A Nanobody Against the RecG Wedge Domain: Reading an Interface Side Chain by Side Chain

The chemical problem here is a mixed surface. The target offers a greasy strip of valine, isoleucine and phenylalanine, but arginines and lysines border it, and a helix nearby presents two more arginines beside a valine and a tyrosine. A binder must cover the greasy part without stranding its own polar groups, and must meet the positive charge without adding to it.

The target is the RecG wedge domain-containing protein from Phormidium ambiguum IAM M-71; the sequence may be one domain of it. The binder is a nanobody, a single antibody domain of 116 residues. No molecule described here has been made or assayed: the structures and the binding outcomes are all computed.

Target sequence: MLGINHSDAKKLTELGLNTITDLLYYFPREHLSILRTRISEARTGEYVTIAGKIVNHVIFDCRKKPKLTLQKWIVRDKTGRITCTQFYNHSYYRSQQWRVEQYELYNPGAIVLVTGKVKQDK
Starting nanobody: QVQLQESGGGLVQAGGSLRLSCVASGRLSDDNYTVWFRQAPGKERKFVAAIAGRRQFYAESVKGRFTISRDNAKNTVHLQMNSLKPEDTAVYYCHSYDEDTLEFYWGKGTQVTVSS

A model of the two together, with the target as the first chain:
């Protein structure tokens, strides 16, 4: 199963956009199909941007690496689902404030752009 | 296959308390991560509380009133809700991530209604 590593997620409301259709109008010089990769079209090794809806979002501390925190988004579009992961190697990301802010930002149903490298998921 | 089931919802007057439970049908590891969300009519699902390992996290709107806890012997996560307000009215959902199985699970939700 393919995933996206080193994911940078940006919620559409942070851009002043409320739907995927709004995103299409946000990029008038570029076709969304050129900027955005559909999940089913992602290929290992490519650096891609996907657009979709958050199905799940979790943040957890790695039990064996005390400064490592992982953030995962499961994102779907009409063609599939993909797990997007970001890695943080600093104890700051274990803070209550940062963690709560992330949980409040990335609610299920929120529409996001996620940019990162496609990799084989285990 | 693991499934989650919420219980403990209902109708309560403002200032009252409810205890929600999220029970897994299969065994989850001790390192699973459970998050409660709530969804009011016409609104998106909003974060309420999470338990990850030994740490608990709360949305600002519920901090000091709600407590999340885990009973690993019963494969259950609880959400104790005190000092309930009408704005707490919503369907409450639990979801879990199990780091050992790499699986995500959702419950079907339980209604909480707080009357003024």
């Amino acid at each position: 199963m393919l995933g996206i590593n080193h994911s940078d997620a940006k919620k559409l409301t942070e851009l002043g956009l409320n739907t995927i259709t709004d995103l299409l109008y946000y990029f008038p010089r570029e076709h969304l199909s050129i900027l955005r990769t559909r999940i089913s079209e992602a290929r290992t090794g490519e650096y891609v941007t996907i657009a979709g809806k958050i199905v799940n979002h979790v943040i957890f501390d790695c039990r064996k690496k005390p400064k490592l925190t992982l953030q995962k988004w499961i994102v779907r579009d009409k063609t599939g689902r993909i797990t997007c992961t970001q890695f943080y190697n600093h104890s700051y990301y274990r803070s209550q404030q940062w963690r709560v802010e992330q949980y409040e930002l990335y609610n299920p149903g929120a529409i996001v752009l996620v940019t990162g490298k496609v990799k084989q998921d285990k | 296959q693991v499934q989650l089931q919420e219980s403990g919802g209902g109708l309560v007057q403002a200032g009252g308390s409810l205890r929600l439970s999220c029970v897994a049908s299969g065994r989850l590891s001790d390192d699973n991560y459970t998050v409660w969300f709530r969804q009011a009519p016409g609104k998106e699902r909003k974060f309420v509380a999470a338990i990850a390992g030994r740490r608990q996290f709360y949305a600002e709107s519920v901090k000091g009133r709600f407590t999340i806890s885990r009973d690993n012997a019963k494969n259950t996560v609880h959400l104790q809700m005190n000092s309930l307000k009408p704005e707490d009215t919503a369907v409450y959902y639990c979801h879990s991530y199990d780091e050992d199985t790499l699986e995500f699970y959702w419950g079907k939700g339980t209604q909480v209604t707080v009357s003024s």

Numbering runs sequentially along each chain. In the starting model, the nanobody's CDR3 residues Y97 and F104 cover the target's strand residues V58, F60, K72 and I74. CDR2 sends F57 and R55 to the target helix holding R94, R99, V100 and Y103. In CDR1, D31 forms a salt bridge with the target's R63, and Y33 packs on F60. Each design below changes the baseline, the best design so far, and replaces it only if predicted to bind better.

1. Design 1 carries the substitutions R55V in CDR2 and D100N in CDR3. This variant is predicted to show poorer binding, so the baseline stands. R55 makes a salt bridge with target D61 and hydrogen-bonds to the backbone of R94, though it also lies near the like charge of R99. V55 keeps only a marginal contact with Q96. Valine has no charge to offer D61, which probably contributes; D100 has no steady contact before or after.

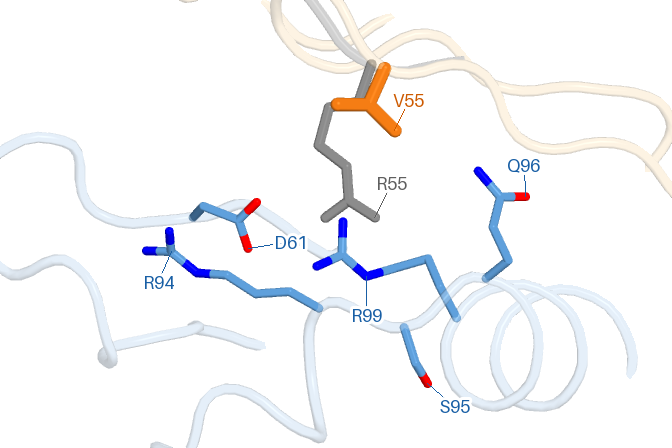
Close-up of R55V with target residues D61, R94, S95, Q96 and R99; the old side chain is gray, the new one orange and the target blue. These views use one predicted model apiece and draw its polar contacts as dashes; the text follows the consensus of the predictions, so the two can differ.

2. Design 2 combines A50L and F57Y in CDR2 with F104T in CDR3. In this variant, recognition of the target is predicted to be much poorer, and the baseline is kept. A50 packs on target Y103, F57 on Q96, R99, V100 and Y103, and F104 on N56, V58 and I74. The model of the variant is too uncertain to read new contacts. Threonine is smaller and more polar than phenylalanine, a plausible handicap at 104, but the three effects cannot be separated.

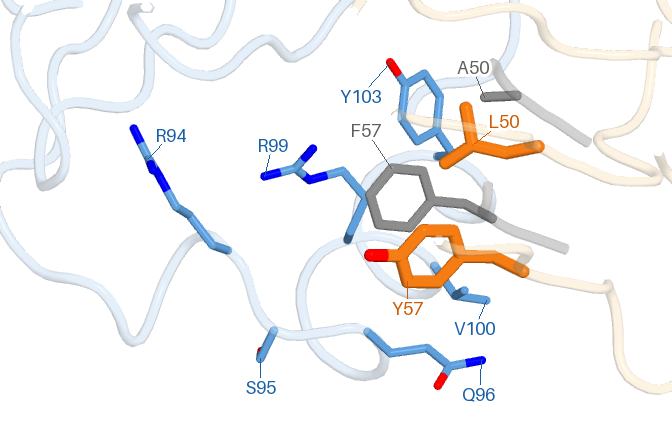
Close-up of F57Y and A50L with target residues R94, S95, Q96, R99, V100 and Y103.

3. Q56L in CDR2 with F104M in CDR3: no real change in predicted binding, so the baseline does not move. Residue 56 holds the target's Q96 through its own backbone, and L56 still does. M104 gives up N56 and V58 but keeps I74 and reaches V55 and R81. Methionine is also large and hydrophobic, which may be why the exchange is tolerated, even though Y33 and H95 each lose a hydrogen bond.

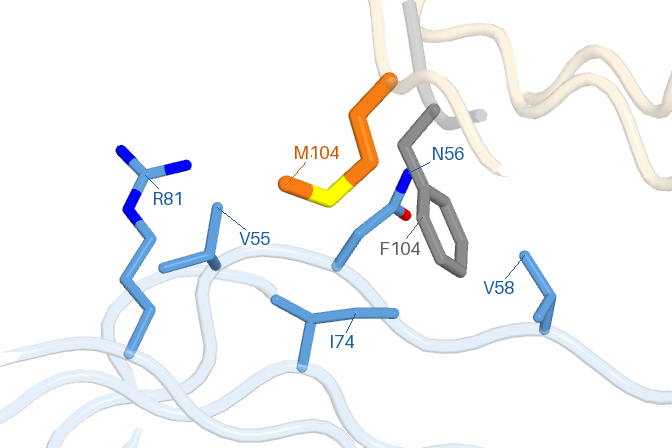
Close-up of F104M with target residues V55, N56, V58, I74 and R81.

4. Mutant D31Q, H95V, E99R, with one change in CDR1 and two in CDR3; target binding is predicted to be preserved, and the baseline remains. Q31 loses the salt bridge with target R63. V95 still packs on N56 but drops the hydrogen bond that H95 made there. R99 packs on F60 as E99 did. F104 gains contacts with H57 and K72, which may offset these losses.

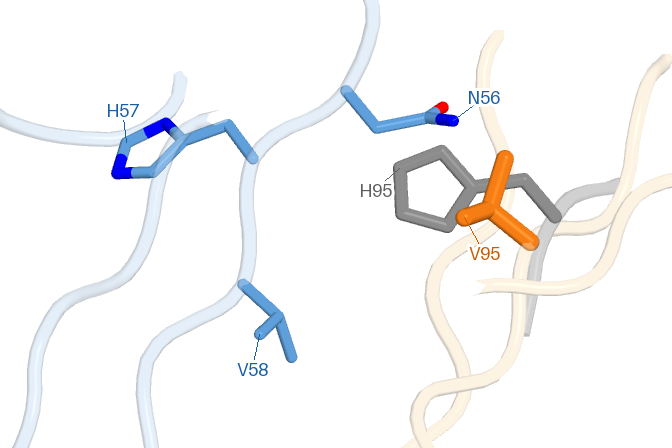
Close-up of H95V with target residues N56, H57 and V58.

5. Design 5 has Q56H and A59H in CDR2 and F104Y in CDR3. Against the target, it is predicted to perform worse than the baseline, which is retained. H56 keeps the backbone hydrogen bond to Q96, H59 gains a hydrogen bond and packing with target E104, and Y104 packs on the same N56, V58 and I74 as F104. Only F47's packing on E104 disappears. These contacts do not explain the loss; the hydroxyl that tyrosine brings to a greasy site is one possible cost.

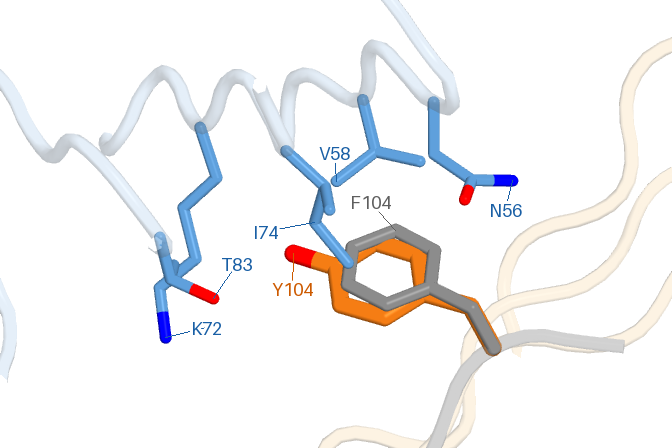
Close-up of F104Y with target residues N56, V58, K72, I74 and T83.

6. Next come D31S in CDR1 and Y97R in CDR3. The variant is predicted to show much poorer binding, leaving the baseline as it was. D31 pairs with target R63, while Y97 packs on V58, F60 and K72. No trustworthy contacts can be read from the variant's model. An arginine at 97 would put positive charge where the baseline has an aromatic ring beside K72, a likely source of trouble.

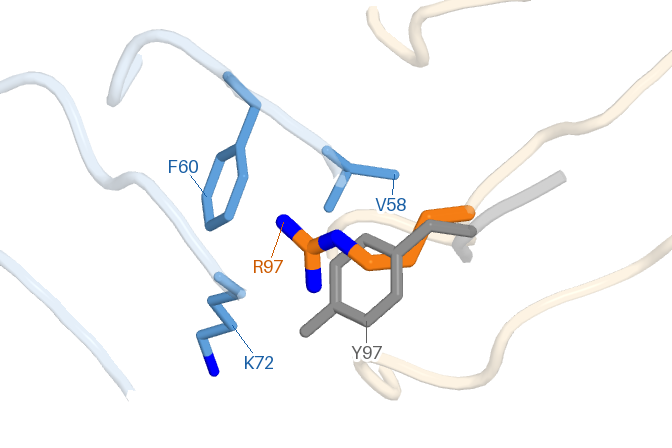
Close-up of Y97R with target residues V58, F60 and K72.

7. Design 7 joins D31F in CDR1 to Y97F and L102I in CDR3. In this variant, recognition of the target is predicted to be poorer, and the baseline holds. F31 loses the salt bridge with R63 and finds no steady partner. F97 packs on V58, F60 and K72 just as Y97 did, and I102 gains packing on K72. A greasy ring without a partner at 31 may be a cost, but the design does not isolate it.

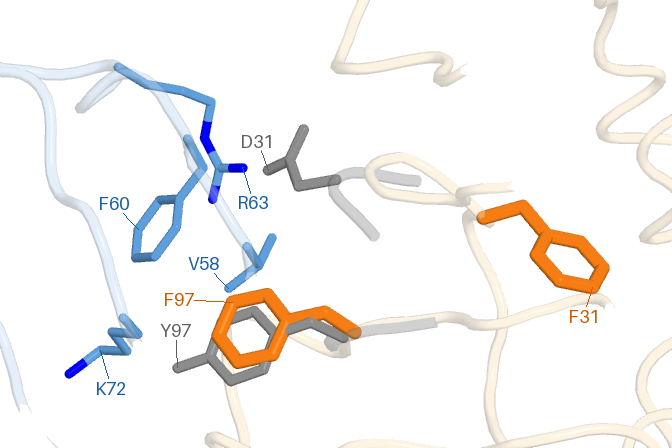
Close-up of Y97F and D31F with target residues V58, F60, R63 and K72.

8. Y33S in CDR1 with Y97I and F104R in CDR3: a much worse binder by prediction, so the baseline continues. S33 still touches F60 and hydrogen-bonds to the backbone of I59. I97 keeps V58 but loses F60 and K72. R104 keeps I74 and hydrogen-bonds to T83, but leaves N56 and V58. The shared loss of hydrophobic and aromatic surface probably outweighs the new polar contacts.

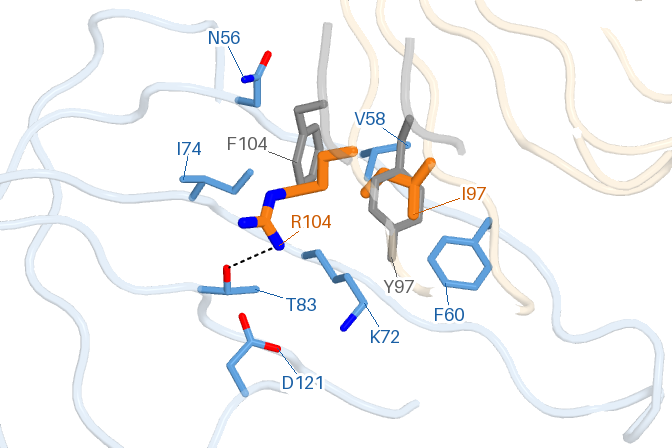
Close-up of F104R and Y97I with target residues N56, V58, F60, K72, I74, T83 and D121.

9. Mutant F57T, Y58W, F104E, with two changes in CDR2 and one in CDR3; predicted target binding is strongly diminished, and the baseline stays. T57 still packs on R99, V100 and Y103 but loses Q96. W58 remains marginal. E104 forms a salt bridge with target R81 but gives up N56, V58 and I74. One new ion pair seems a poor trade for that packing, though F57T may share the blame.

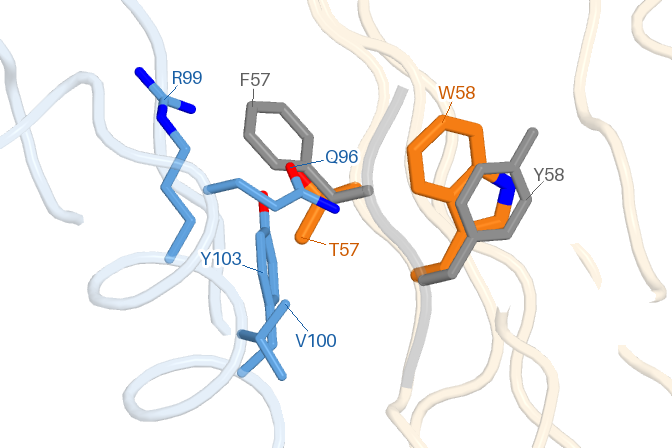
Close-up of F57T and Y58W with target residues Q96, R99, V100 and Y103.

10. Design 10 pairs R55S in CDR2 with F104Q in CDR3. Against the target, it is predicted to perform worse than the baseline, which is unchanged. S55 makes no steady contact, so the salt bridge with D61 and the link to R94 both go. Q104 packs on N56 and hydrogen-bonds to it, but leaves V58 and I74. Glutamine is polar where the target's side chains are greasy, a probable weakness alongside the lost charge at 55.

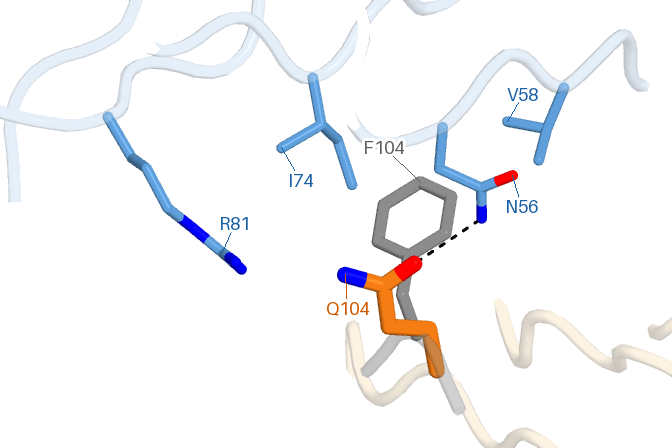
Close-up of F104Q with target residues N56, V58, I74 and R81.

11. Three CDR3 substitutions follow: H95F, Y97K and D100P. The variant is predicted to show much poorer binding, and the baseline is not replaced. H95 packs on N56 and hydrogen-bonds to it, Y97 covers V58, F60 and K72, and D100 touches nothing steadily. The variant's model gives no dependable contacts. As with arginine, a lysine at 97 would bring positive charge near K72, which may be part of the problem.

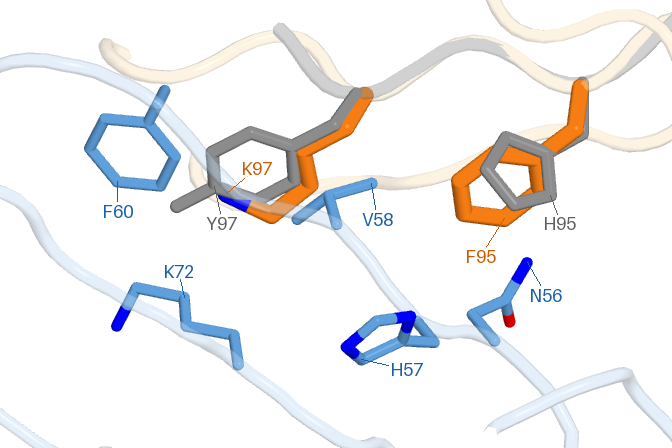
Close-up of Y97K and H95F, with the variant laid onto the earlier design's pose, and target residues N56, H57, V58, F60 and K72.

12. Design 12 has A59I in CDR2 and Y97F in CDR3. In this variant, recognition of the target is predicted to be poorer, so the baseline persists. I59 gains packing on E104, while F97 keeps V58 and F60 but loses K72. Elsewhere F47 leaves E104, A50 leaves Y103, and Q56 loses its backbone hydrogen bond to Q96. The bulkier isoleucine may disturb its CDR2 neighbours.

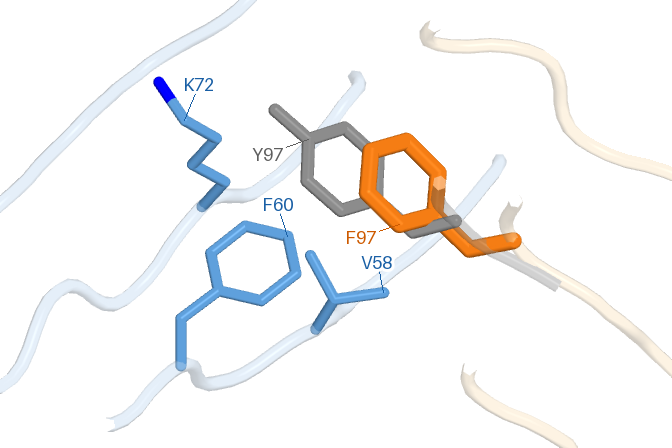
Close-up of Y97F with target residues V58, F60 and K72.

13. R55K and Q56I in CDR2 with D98S in CDR3: a much worse binder by prediction, and the baseline is held. K55 keeps the salt bridge with D61, but loses the hydrogen bond to R94's backbone and sits close to R94's like charge. I56 loses the backbone hydrogen bond to Q96. Residue 98 has no steady contact either way. Charge alone does not appear to replace arginine here, though Q56I also changes this loop.

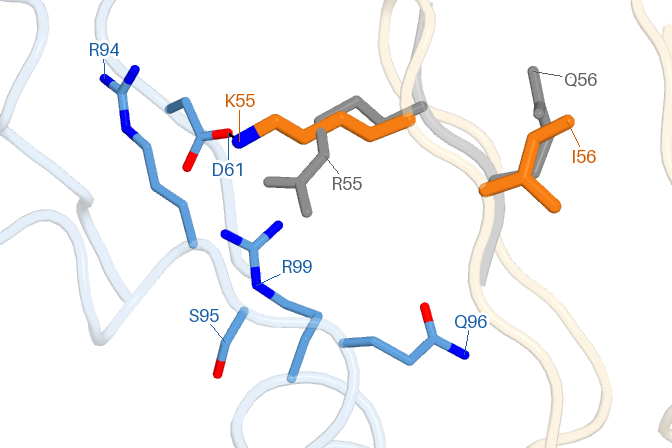
Close-up of R55K and Q56I with target residues D61, R94, S95, Q96 and R99.

14. Mutant D31S in CDR1 and F57Y in CDR2; target binding is predicted to be enhanced, and this design becomes the new baseline. S31 gives up the salt bridge with R63. Y57 packs on Q96, R99 and V100 and adds a hydrogen bond to the backbone of R94, while R55 loses its salt bridge with D61. Tyrosine keeps the aromatic ring and adds a polar group, a likely advantage, but the pair was not separated. F57Y also appears in design 2, where its companions differ.

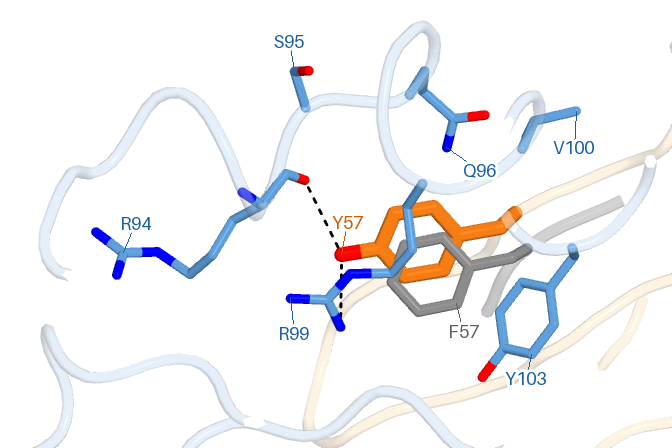
Close-up of F57Y with target residues R94, S95, Q96, R99, V100 and Y103.

15. Design 15 adds L28I and Y33P in CDR1 and L102A in CDR3. Against the target, it is predicted to perform better than the baseline and takes its place. Y33 now packs only on V58; P33 packs on V58 and F60. Residue 28 has no steady contact, and A102 gives up only a marginal touch on K122. A compact, nonpolar proline may suit this greasy spot, though the gain belongs to all three changes.

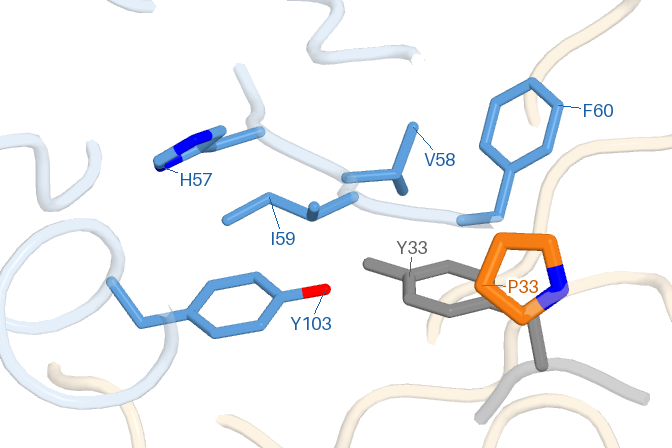
Close-up of Y33P with target residues H57, V58, I59, F60 and Y103.

16. Three CDR1 substitutions come next: D30G, N32L and T34V. The variant is predicted to show better binding, and it is carried forward as the baseline. None of the three makes a steady contact with the target afterwards, and only N32 had even a marginal one, with R63. Nearby, V35 gains packing on V58, and H95 regains its hydrogen bond to N56. Any benefit is therefore probably indirect, and the contacts explain it only in part.

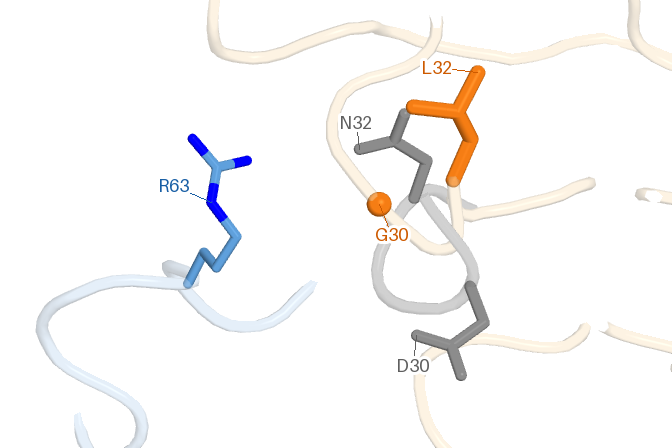
Close-up of N32L and D30G with target residue R63.

17. Design 17 changes V35R in CDR1 and Y57M and Y58A in CDR2. In this variant, recognition of the target is predicted to be poorer, and the baseline survives. R35 hydrogen-bonds to the backbone of H57 but loses V58, and P33 loses both V58 and F60. M57 packs on the helix but lacks Y57's hydrogen bonds to R99 and to the backbone of R94. Putting a charge in place of a greasy valine is a plausible cost, as is losing tyrosine's polar group.

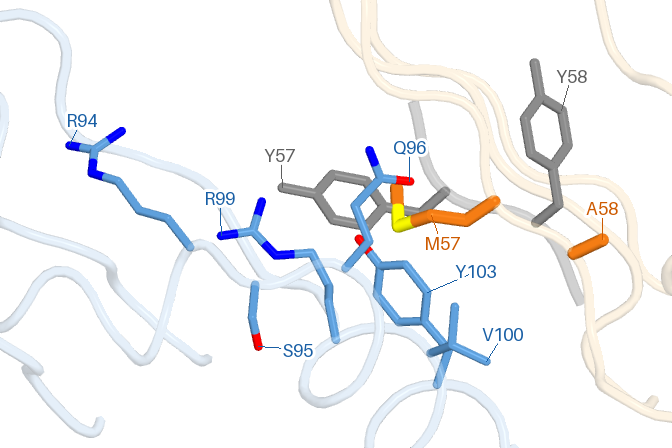
Close-up of Y57M and Y58A with target residues R94, S95, Q96, R99, V100 and Y103.

18. S29W in CDR1, R55K in CDR2 and Y97T in CDR3: a much worse binder by prediction, so the baseline is untouched. W29 finds no steady partner. K55 hardly reaches R94, on which R55 packs. T97 keeps V58 and F60 but loses K72, and A52 loses F60. Two new backbone hydrogen bonds to K72, from D98 and T101, do not compensate. Threonine's smaller surface at 97 may matter most, but that is unproven.

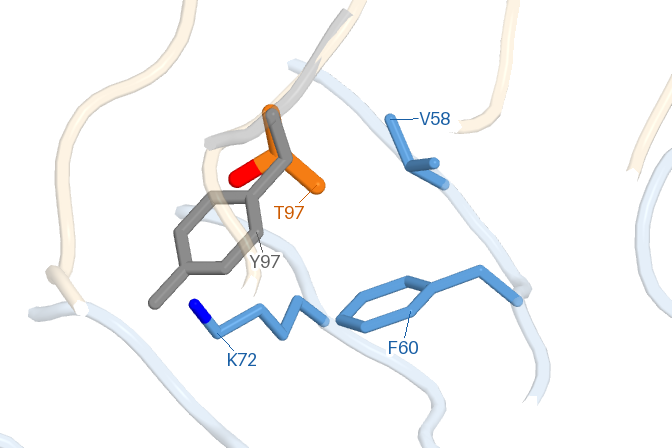
Close-up of Y97T with target residues V58, F60 and K72.

19. Mutant S29Y in CDR1, A52M in CDR2 and F104E in CDR3; predicted target binding is strongly diminished, and the baseline remains design 16. Y29 has no steady contact, while M52 packs on F60 and D61. E104 gains a salt bridge with R81 and a hydrogen bond to N56, but loses V58, K72 and T83. P33 and V35 also lose their packing. As in design 9, a charge at 104 seems a poor substitute for a ring.

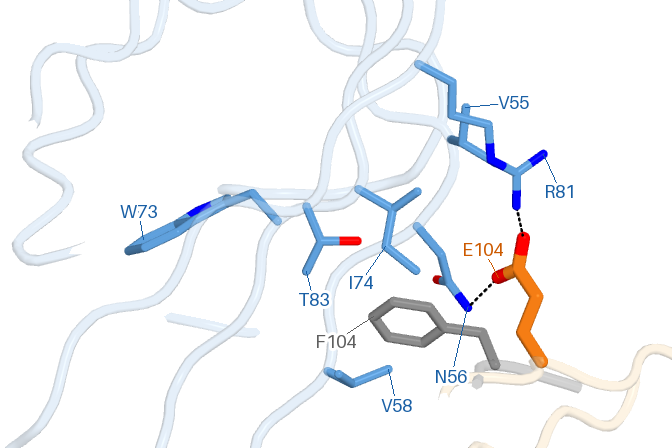
Close-up of F104E with target residues V55, N56, V58, W73, I74, R81 and T83.

The best design overall is design 16, predicted to bind far better than the starting nanobody.

Final nanobody: QVQLQESGGGLVQAGGSLRLSCVASGRISGSLPVVWFRQAPGKERKFVAAIAGRRQYYAESVKGRFTISRDNAKNTVHLQMNSLKPEDTAVYYCHSYDEDTAEFYWGKGTQVTVSS

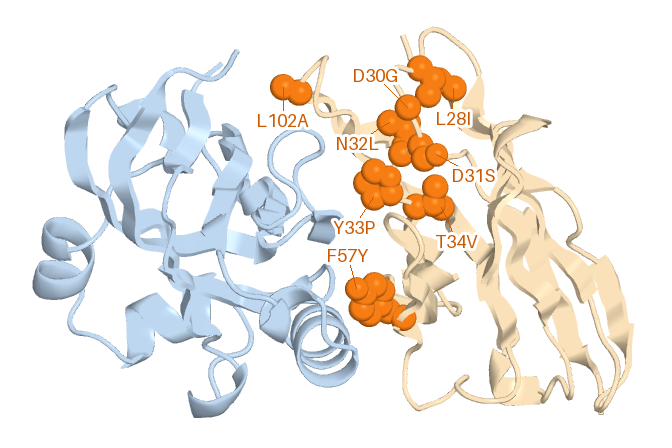
The whole final complex, with the target in pale blue, the binder in pale orange, and the side chains that differ from the start as orange spheres.

What this target wants from a binder

The predictions favor a greasy, aromatic centre. Position 104 should carry a large hydrophobic side chain: phenylalanine serves best, methionine is tolerated, and every design with a polar or charged residue there falls behind. Position 97 favors tyrosine. Every replacement tried accompanies a loss, including phenylalanine, whose contacts are nearly the same, so the reason is not fully clear. Beside them, small nonpolar residues at 33 and 35 suit V58 and F60.

Against the helix, position 57 favors tyrosine, which combines a ring with hydrogen bonding. Position 55 favors arginine; valine, serine and lysine all appear in weaker designs. Position 56 works mainly through its backbone, and 59 seems best left small.

At R63, the salt bridge from D31 looks dispensable. In the final model, E99 and D100 meet that arginine instead, yet E99R was tolerated in the original setting, so this need is uncertain.

Avoid positive charge at 97, any charge at 104, and the trade of broad packing for a single polar contact. Every design changed at least two positions at once, so these are leanings, not isolated effects.